Mutations in a nanobody directed at a bacterial phosphoadenosine phosphosulphate reductase domain-containing protein

The nanobody covered a surface of helices, strands and loops on this reductase domain-containing protein, where aromatic side chains and prolines lay among acidic residues and arginines. All structures and effects on binding were computed from predicted interfaces, not measured.

Target: MSIIDEALNDLSKARSISAKALVAYSGGKDSLVVTDLAVRSFESVEGFFMYLVPGLECVERQLEEGRKWFGIKIRLYPHWIAAKYVREGVYCNDWHGNNDLPEWKLNDIYALAMQEAKIPFILTGAKRADSGWRRRFMTTNYKEAVRNPIAGWHKYDVLAYLRARHIPEPPSSGKSATGIDLSTPSLLWLHDTYPDDFKRLCEYFPFAEAVVWRRKFYGI

Starting nanobody: DVQLVESGGGLVHPGGSLRLSCAASGRTLSIYAMGWFRQAPGKDREFVAAISWNGRKTYYADSVQGRFTISRDNDKNSVYLQMNSLKPEDTAVYYCAAIILFLLSSKRSLYQYWGRGTQVTVSS

A model of the two together, with the target as the first chain:
């Protein structure tokens, strides 16, 4: 049985719970594969995307391409890590008690996404090959509400699937609009490629601009 | 994506009280901080009050501290502003707004979604 057939069999079990699927749509290659598999397996599919900063044009364009390609709705939620960055003052310093914000976790956003979609599970593109932690814990800690239909896949399986299905391959991590984070490489890429979006990010994280003038003055 | 509609404005005498409501539709507000802003004729829109997503933290402009109380009811997807001890200088159009990143802030530019406003007039 092929790895595609194994994924489709796993999705068939999920379909017995709900005719509708909810996909954690990150816009990366893995999420595109899971979205295509879901569209093939379910009566309807919705996605959700977790944004770091809302209203970035480069992100909105990429999400709109996904909506059109797959014929799906993609709902937006703030990324759980954004609350952590704000609480810890990462590139921001707007003191109104924000350092006392409650900790949000990925599963809190998942619960809200399931509640709003009225779908009792989430499909993710998580794979065991992605990290040592996932190799150890994903298969032993898989929960009914979070399903990883491509957990056994490798990068070459994902790329081969995209090629076979004629799904445009997204740019690699760190050079992708949907992969924006607060790391130096990501911030510099955004500044160099989409300066208006970088300016908007700095409305939320004003000290991120320091990354740019550190490069200007120190070559780093 | 979220639509905010304010209500409860009106004419009130100095020293009186008024309660503004802001109802949200299209999306849940349970993970967003909310704020109230106001705009008097000929002036810029100014911060009044903000409340965190879970209601546990609030922040007020100095001019309204102790007189106004912001609150929220996430089950009703709504935010409120209780205004007591009203003064003529409180006369303005009041706007409900939603901030996107869990961020409790007085900074207008961080608020993504805005209502159409409701008029509050404090006059003898």
């Amino acid at each position: 049985m092929s790895i595609i057939d194994e994924a489709l069999n796993d999705l068939s079990k999920a379909r017995s719970i709900s005719a509708k699927a909810l996909v954690a749509y990150s816009g990366g290659k893995d999420s595109l594969v899971v979205t295509d598999l879901a569209v093939r397996s379910f009566e309807s599919v919705e996605g959700f995307f977790m944004y770091l900063v809302p209203g970035l044009e480069c992100v909105e364009r990429q999400l709109e391409e996904g909506r059109k390609w797959f014929g799906i709705k993609i709902r937006l939620y703030p990324h759980w890590i954004a609350a952590k960055y704000v609480r810890e003052g990462v590139y921001c310093n707007d003191w109104h008690g924000n350092n006392d914000l409650p900790e949000w976790k990925l599963n809190d956003i998942y619960a809200l996404a399931m509640q709003e979609a009225k779908i009792p599970f989430i499909l993710t593109g998580a794979k065991r090959a992605d990290s040592g932690w996932r190799r150890r814990f994903m298969t032993t800690n898989y929960k009914e509400a979070v399903r990883n239909p491509i957990a056994g896949w490798h990068k070459y399986d994902v790329l081969a699937y995209l090629r076979a299905r004629h799904i445009p391959e997204p740019p690699s991590s760190g050079k992708s609009a949907t992969g924006i984070d607060l790391s130096t490489p990501s911030l510099l890429w955004l500044h160099d490629t989409y300066p208006d979006d970088f300016k908007r990010l700095c409305e939320y994280f004003p000290f991120a601009e320091a990354v740019v003038w550190r490069r200007k003055f120190y070559g780093i | 994506d979220v639509q905010l509609v304010e209500s409860g404005g009106g004419l009130v005498h100095p020293g009186g009280s008024l309660r503004l409501s802001c109802a949200a539709s299209g999306r849940t507000l349970s993970i967003y901080a909310m704020g109230w802003f106001r705009q008097a004729p000929g002036k810029d829109r100014e911060f009044v009050a903000a409340i965190s997503w879970n209601g546990r933290k609030t922040y007020y402009a100095d001019s309204v501290q102790g007189r106004f109380t912001i609150s929220r009811d996430n089950d009703k997807n709504s935010v409120y502003l209780q205004m007591n001890s009203l003064k003529p200088e409180d006369t303005a159009v009041y706007y409900c707004a939603a901030i996107i990143l869990f961020l409790l802030s007085s900074k207008r530019s961080l608020y993504q979604y805005w209502g159409r406003g409701t008029q509050v007039t404090v006059s003898s």

Numbering ran sequentially along each chain, without an antibody scheme. Mutations were made only in the binder, and each variant was built on and compared with the incumbent, the best design so far.

1. S to K at position 105 and S to Y at position 106 replaced CDR3 serines that only grazed target H96. Predicted affinity was essentially unchanged, and the starting design remained the incumbent. Neither new side chain found a stable partner, suggesting that these positions contributed little.

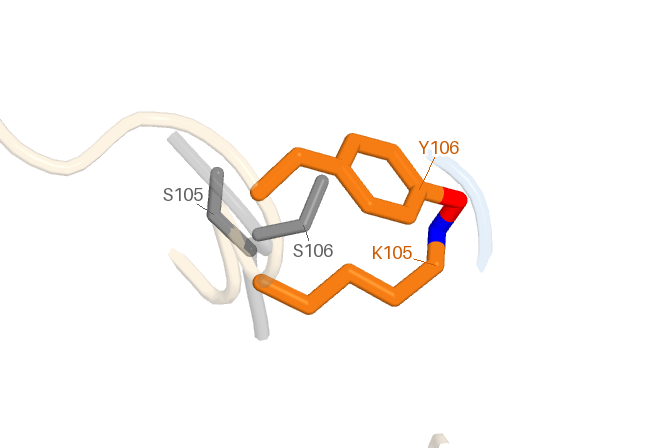
S to K at position 105 and S to Y at position 106, with the old binder overlaid on the new pose and old side chains gray, new ones orange and target residues blue (none near enough to draw here). Throughout, dashed lines are the polar contacts of just the one model drawn; some don't hold up in repeat predictions, and the text doesn't count them.

2. I to L at position 100 and L to M at position 110 altered CDR3 residues lying against target Y51 and P54, and target E203 and Y204, respectively. The calculation showed no preference, so the incumbent stayed. The leucine kept the same partners and the methionine retained target Y204, as might be expected of conservative hydrophobic exchanges.

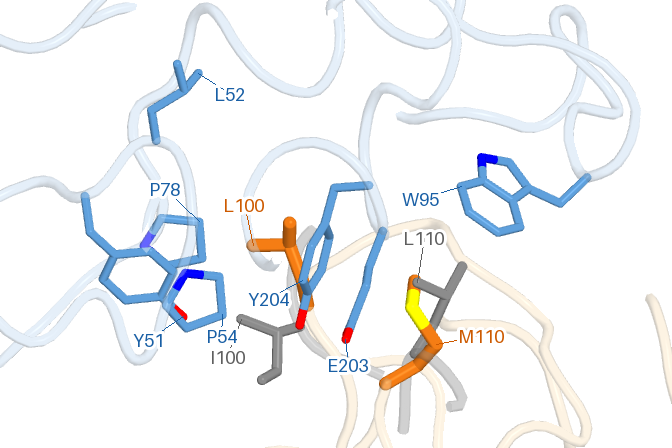
I to L at position 100 and L to M at position 110, with target Y51, P54, E203 and Y204.

3. W to F at position 53 changed a CDR2 ring resting on target P102 and W104. L to E at position 104 changed a CDR3 residue that contacted target H96 and hydrogen-bonded through its backbone to target N98. The pair was expected to reduce affinity and was dropped. The phenylalanine kept its partners and added target L101, but the glutamate made no lasting contact. An unpaired acid near a loop bearing target D100 may have been costly, although the smaller ring could also have mattered.

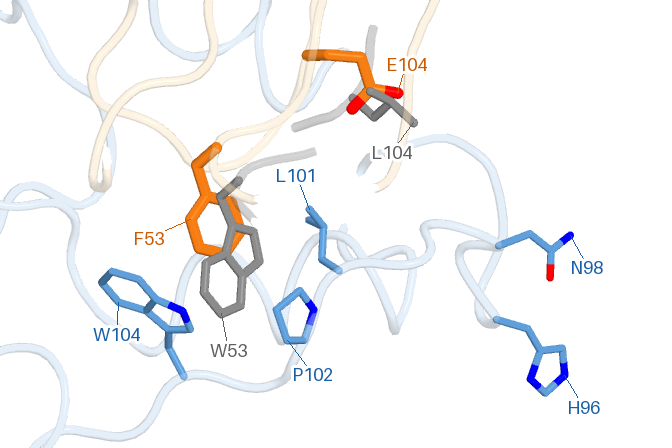
W to F at position 53 and L to E at position 104, with target H96, N98, P102 and W104.

4. I to Y at position 100 and L to F at position 103 enlarged CDR3 residues that touched target Y51 and P54, and target V86, respectively. Predicted affinity increased, and this variant became the incumbent. Both rings kept those contacts, the tyrosine also reaching target P78 and the phenylalanine target W95 and Y204. Broader packing against prolines and aromatics probably helped, though neither mutation was tested alone.

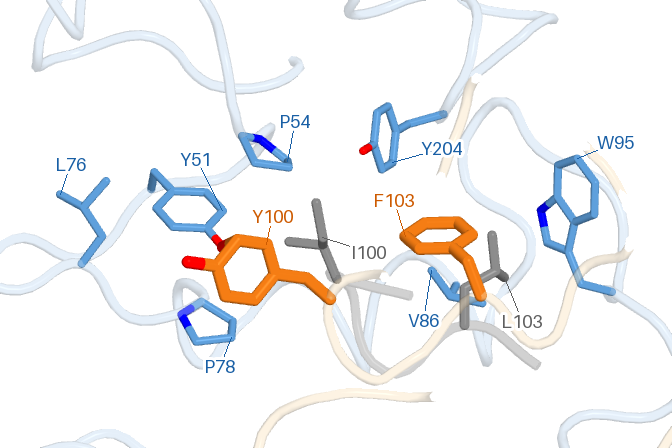
I to Y at position 100 and L to F at position 103, with target Y51, P54, P78, V86, W95 and Y204.

5. T to L at position 28, F to L at position 102 and L to Y at position 110 were combined. The CDR1 threonine had contacted target E116, the phenylalanine target A82, A83, L101, P102 and W104, and the leucine target E203 and Y204. The calculation disfavored the variant, which was discarded. Binder L28 kept its backbone bond to target E116, but binder L102 lost target L101, P102 and W104, and binder Y110 disengaged. Either loss could have contributed.

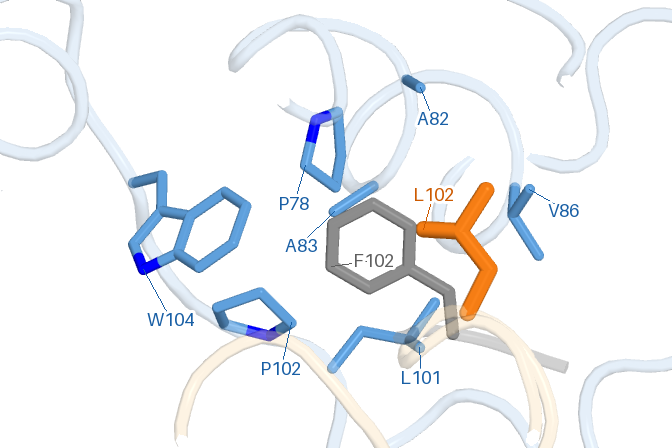
F to L at position 102, with target A82, A83, V86, L101, P102 and W104.

6. Y to L at position 100, F to Y at position 102 and L to A at position 104 altered the ring on target Y51, P54 and P78, the ring beside target A82 and A83, and a leucine now barely reaching target W95 and H96. This was a poorer predicted binder and was not kept. Binder L100 lost target P78, binder Y102 hydrogen-bonded to the backbone of target H79 and A83, and the alanine stayed peripheral. These mixed changes identified no clear cause.

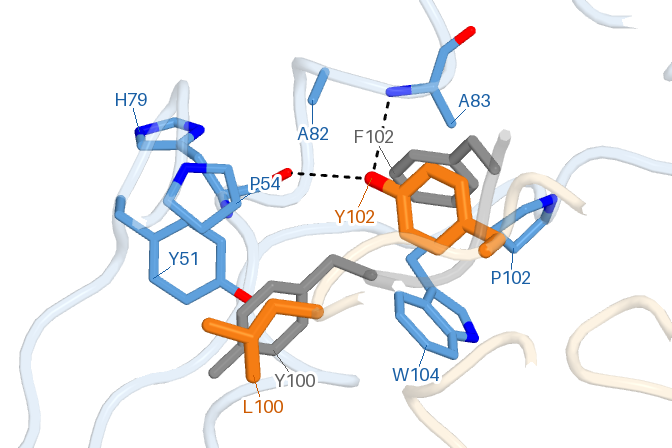
F to Y at position 102 and Y to L at position 100, with target Y51, P54, H79, A82 and A83.

7. F to Y at position 103, S to G at position 109 and L to F at position 110 were made in CDR3. The phenylalanine had lain on target V86, W95 and Y204, the serine had hydrogen-bonded to target E203, and the leucine had covered target E203 and Y204. The predicted effect was negative, leaving the incumbent in place. Both new rings preserved the earlier contacts, whereas glycine bonded only to target R200, through its backbone. Losing the serine hydroxyl, or loosening the loop, was a plausible cause.

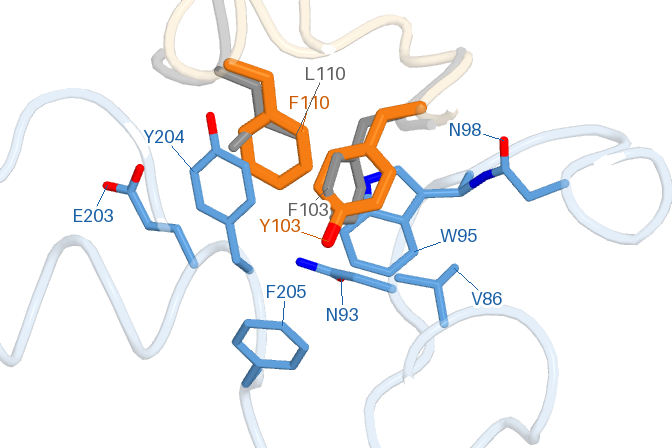
F to Y at position 103 and L to F at position 110, with target V86, W95, E203 and Y204.

8. S to R at position 52 replaced a CDR2 residue with no steady partner, and Y to V at position 100 removed the ring on target Y51, P54 and P78. Predicted affinity held level, and neither mutation was adopted. The arginine formed a salt bridge with target D100 and bonded to the backbone of target G97, while the valine lost target P78. Gain and loss may have cancelled.

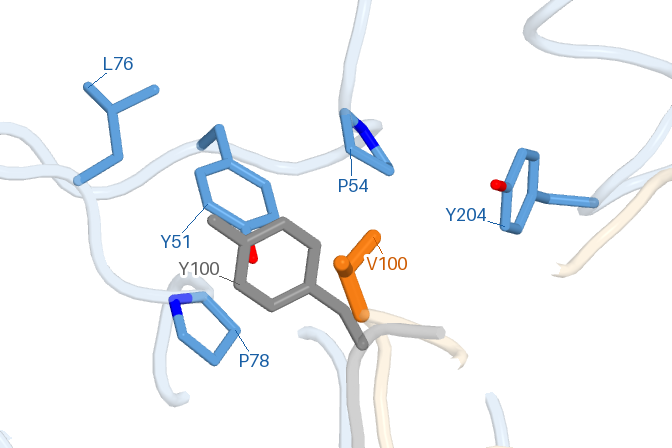
Y to V at position 100, with target Y51, P54 and P78.

9. S to L at position 52, Y to W at position 100 and F to W at position 102 enlarged the unengaged serine and the rings centered on target P54 and A83, respectively. The predicted effect was neutral, and the incumbent stood. The leucine met target L101, binder W100 spread onto target L52, V53, A82 and Y204, and binder W102 bonded to the backbone of target H79. The extra bulk appeared to fit without adding benefit.

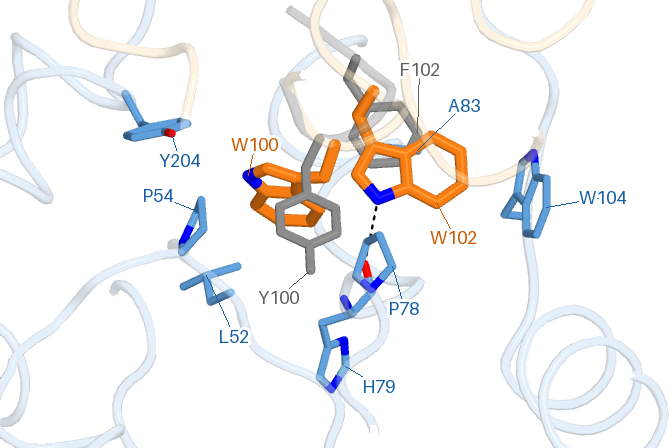
F to W at position 102 and Y to W at position 100, with target L52, P54, H79, A83 and Y204.

10. S to K at position 30 changed a CDR1 residue skimming target L112, and L to F at position 110 changed the leucine on target E203 and Y204. The calculation favored neither design, so the incumbent was retained. The lysine remained marginal and the phenylalanine held only target E203, suggesting some latitude at both sites.

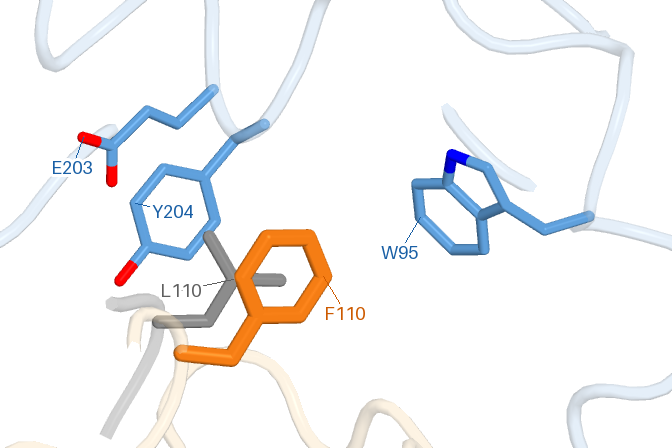
L to F at position 110, with target W95, E203 and Y204.

11. R to K at position 27, L to M at position 101 and L to W at position 104 were combined. The CDR1 arginine had formed a salt bridge with target E116 and bonded to the backbone of target L76, close to the like charge of target R75. Binder L101 had touched target P78, P102 and W104, while binder L104 was peripheral. No change in affinity was expected, and the variant was set aside. The lysine largely withdrew and the methionine lost target P78, but the tryptophan engaged target H96 and N98, perhaps compensating.

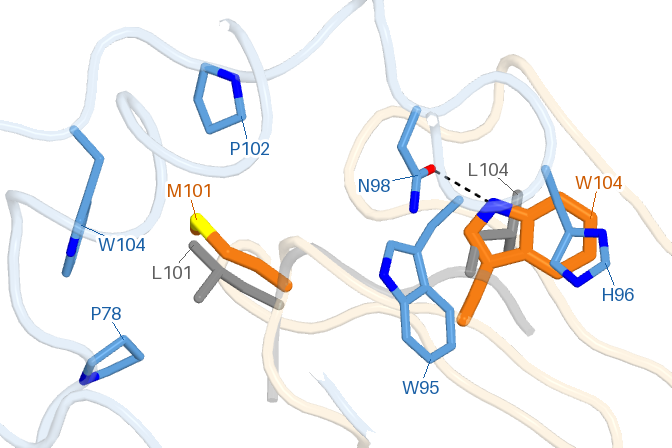
L to M at position 101 and L to W at position 104, with target P78, H96, N98, P102 and W104.

12. F to Y at position 102, F to L at position 103 and L to N at position 104 changed the ring near target A82, A83 and W104, the ring on target V86, W95 and Y204, and the peripheral leucine. The calculation favored this variant, making it the incumbent. Binder Y102 moved onto target D100 and L101, bonding to the former's backbone, while binder L103 lost target W95 and the asparagine had no stable partner. Elsewhere, binder D1 and T28 gained hydrogen bonds to target L76 and E116. Local contacts explained little, so a shifted pose may have been responsible.

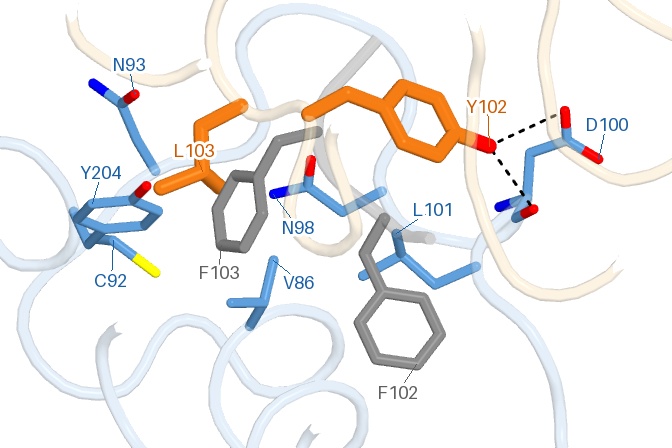
F to Y at position 102 and F to L at position 103, with the old binder overlaid on the new pose and target V86, D100, L101 and Y204.

13. Y to F at position 102, L to Y at position 103 and S to R at position 105 replaced the tyrosine on target D100 and L101, the leucine on target V86 and Y204, and an unengaged serine. The set was expected to enhance affinity and was carried forward. Binder Y103 added target W95 and a hydrogen bond to the backbone of target Y204, whereas the phenylalanine made only glancing contact and the arginine nothing steady. A ring offering both packing and a hydroxyl was the likeliest contributor, although it was not isolated.

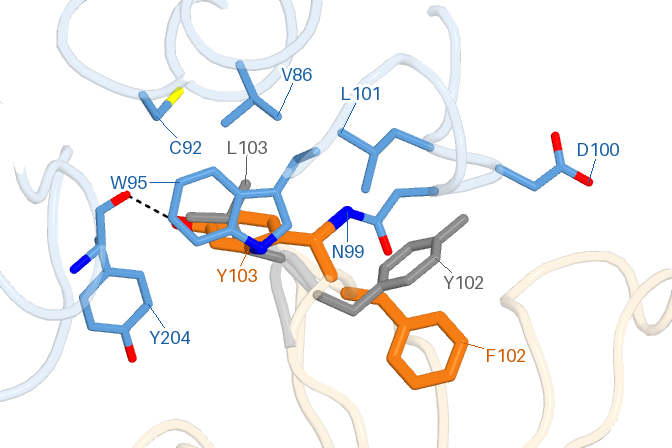
L to Y at position 103 and Y to F at position 102, with target V86, W95, D100, L101 and Y204.

14. T to S at position 28 trimmed a residue that touched target L112 and hydrogen-bonded to target E116. S to N at position 109 replaced the serine bonded to target R200 and E203. Predicted affinity decreased, and both mutations were rejected. Only the backbone bonds, to target E116 and R200, survived. As in variant 7, the bond to target E203 was lost, suggesting a role for binder S109, though the lost threonine contacts may also have counted.

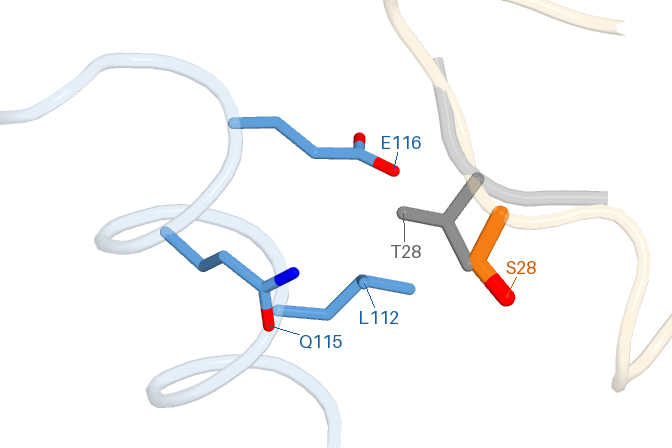
T to S at position 28, with target L112, Q115 and E116.

15. Y to M at position 59 changed a CDR2 residue that brushed target N98, and Y to F at position 100 altered a ring by then resting on target P78, A83 and P102. The variant was a comparable predicted binder and did not displace the incumbent. The methionine had no steady contact, while the phenylalanine kept its partners and added target W104, suggesting that the hydroxyl was dispensable.

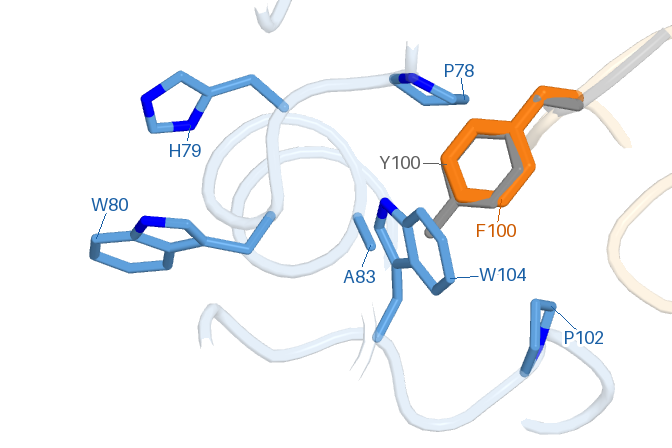
Y to F at position 100, with target P78, A83, P102 and W104.

Variant 13 was the best overall, with a confidently modelled interface and far higher predicted affinity than the starting design. Its net mutations were I to Y at position 100, L to Y at position 103, L to N at position 104 and S to R at position 105.

Final nanobody: DVQLVESGGGLVHPGGSLRLSCAASGRTLSIYAMGWFRQAPGKDREFVAAISWNGRKTYYADSVQGRFTISRDNDKNSVYLQMNSLKPEDTAVYYCAAIYLFYNRSKRSLYQYWGRGTQVTVSS

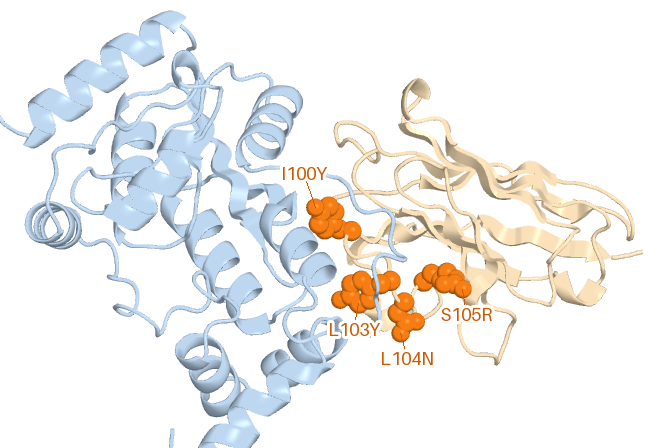
The final complex, with the target pale blue, the binder pale orange and side chains differing from the start as orange spheres.

Overall, the predictions favored a hydrophobic CDR3 core. It placed an aromatic ring at binder position 100 against target P78, A83 and P102, tyrosine at 103 against target V86, W95 and Y204, and leucines at 101 and 110 on target Y204. Binder I31 and W53 extended the packing to target L112 and P102, respectively. At the acidic edges, the favored design paired binder R27 and T28 with target E116, binder N54 with target D100, and binder K107 and S109 with target E203.

Because mutations came in groups, the cautions remained inferences. The predictions argued against replacing binder T28 or S109, against tyrosine at 110, and against glutamate at 104 together with a smaller ring at 53. Tryptophans at binder positions 100 and 102 brought no predicted gain, and side chains at 30, 105 and 106 appeared to need no particular chemistry.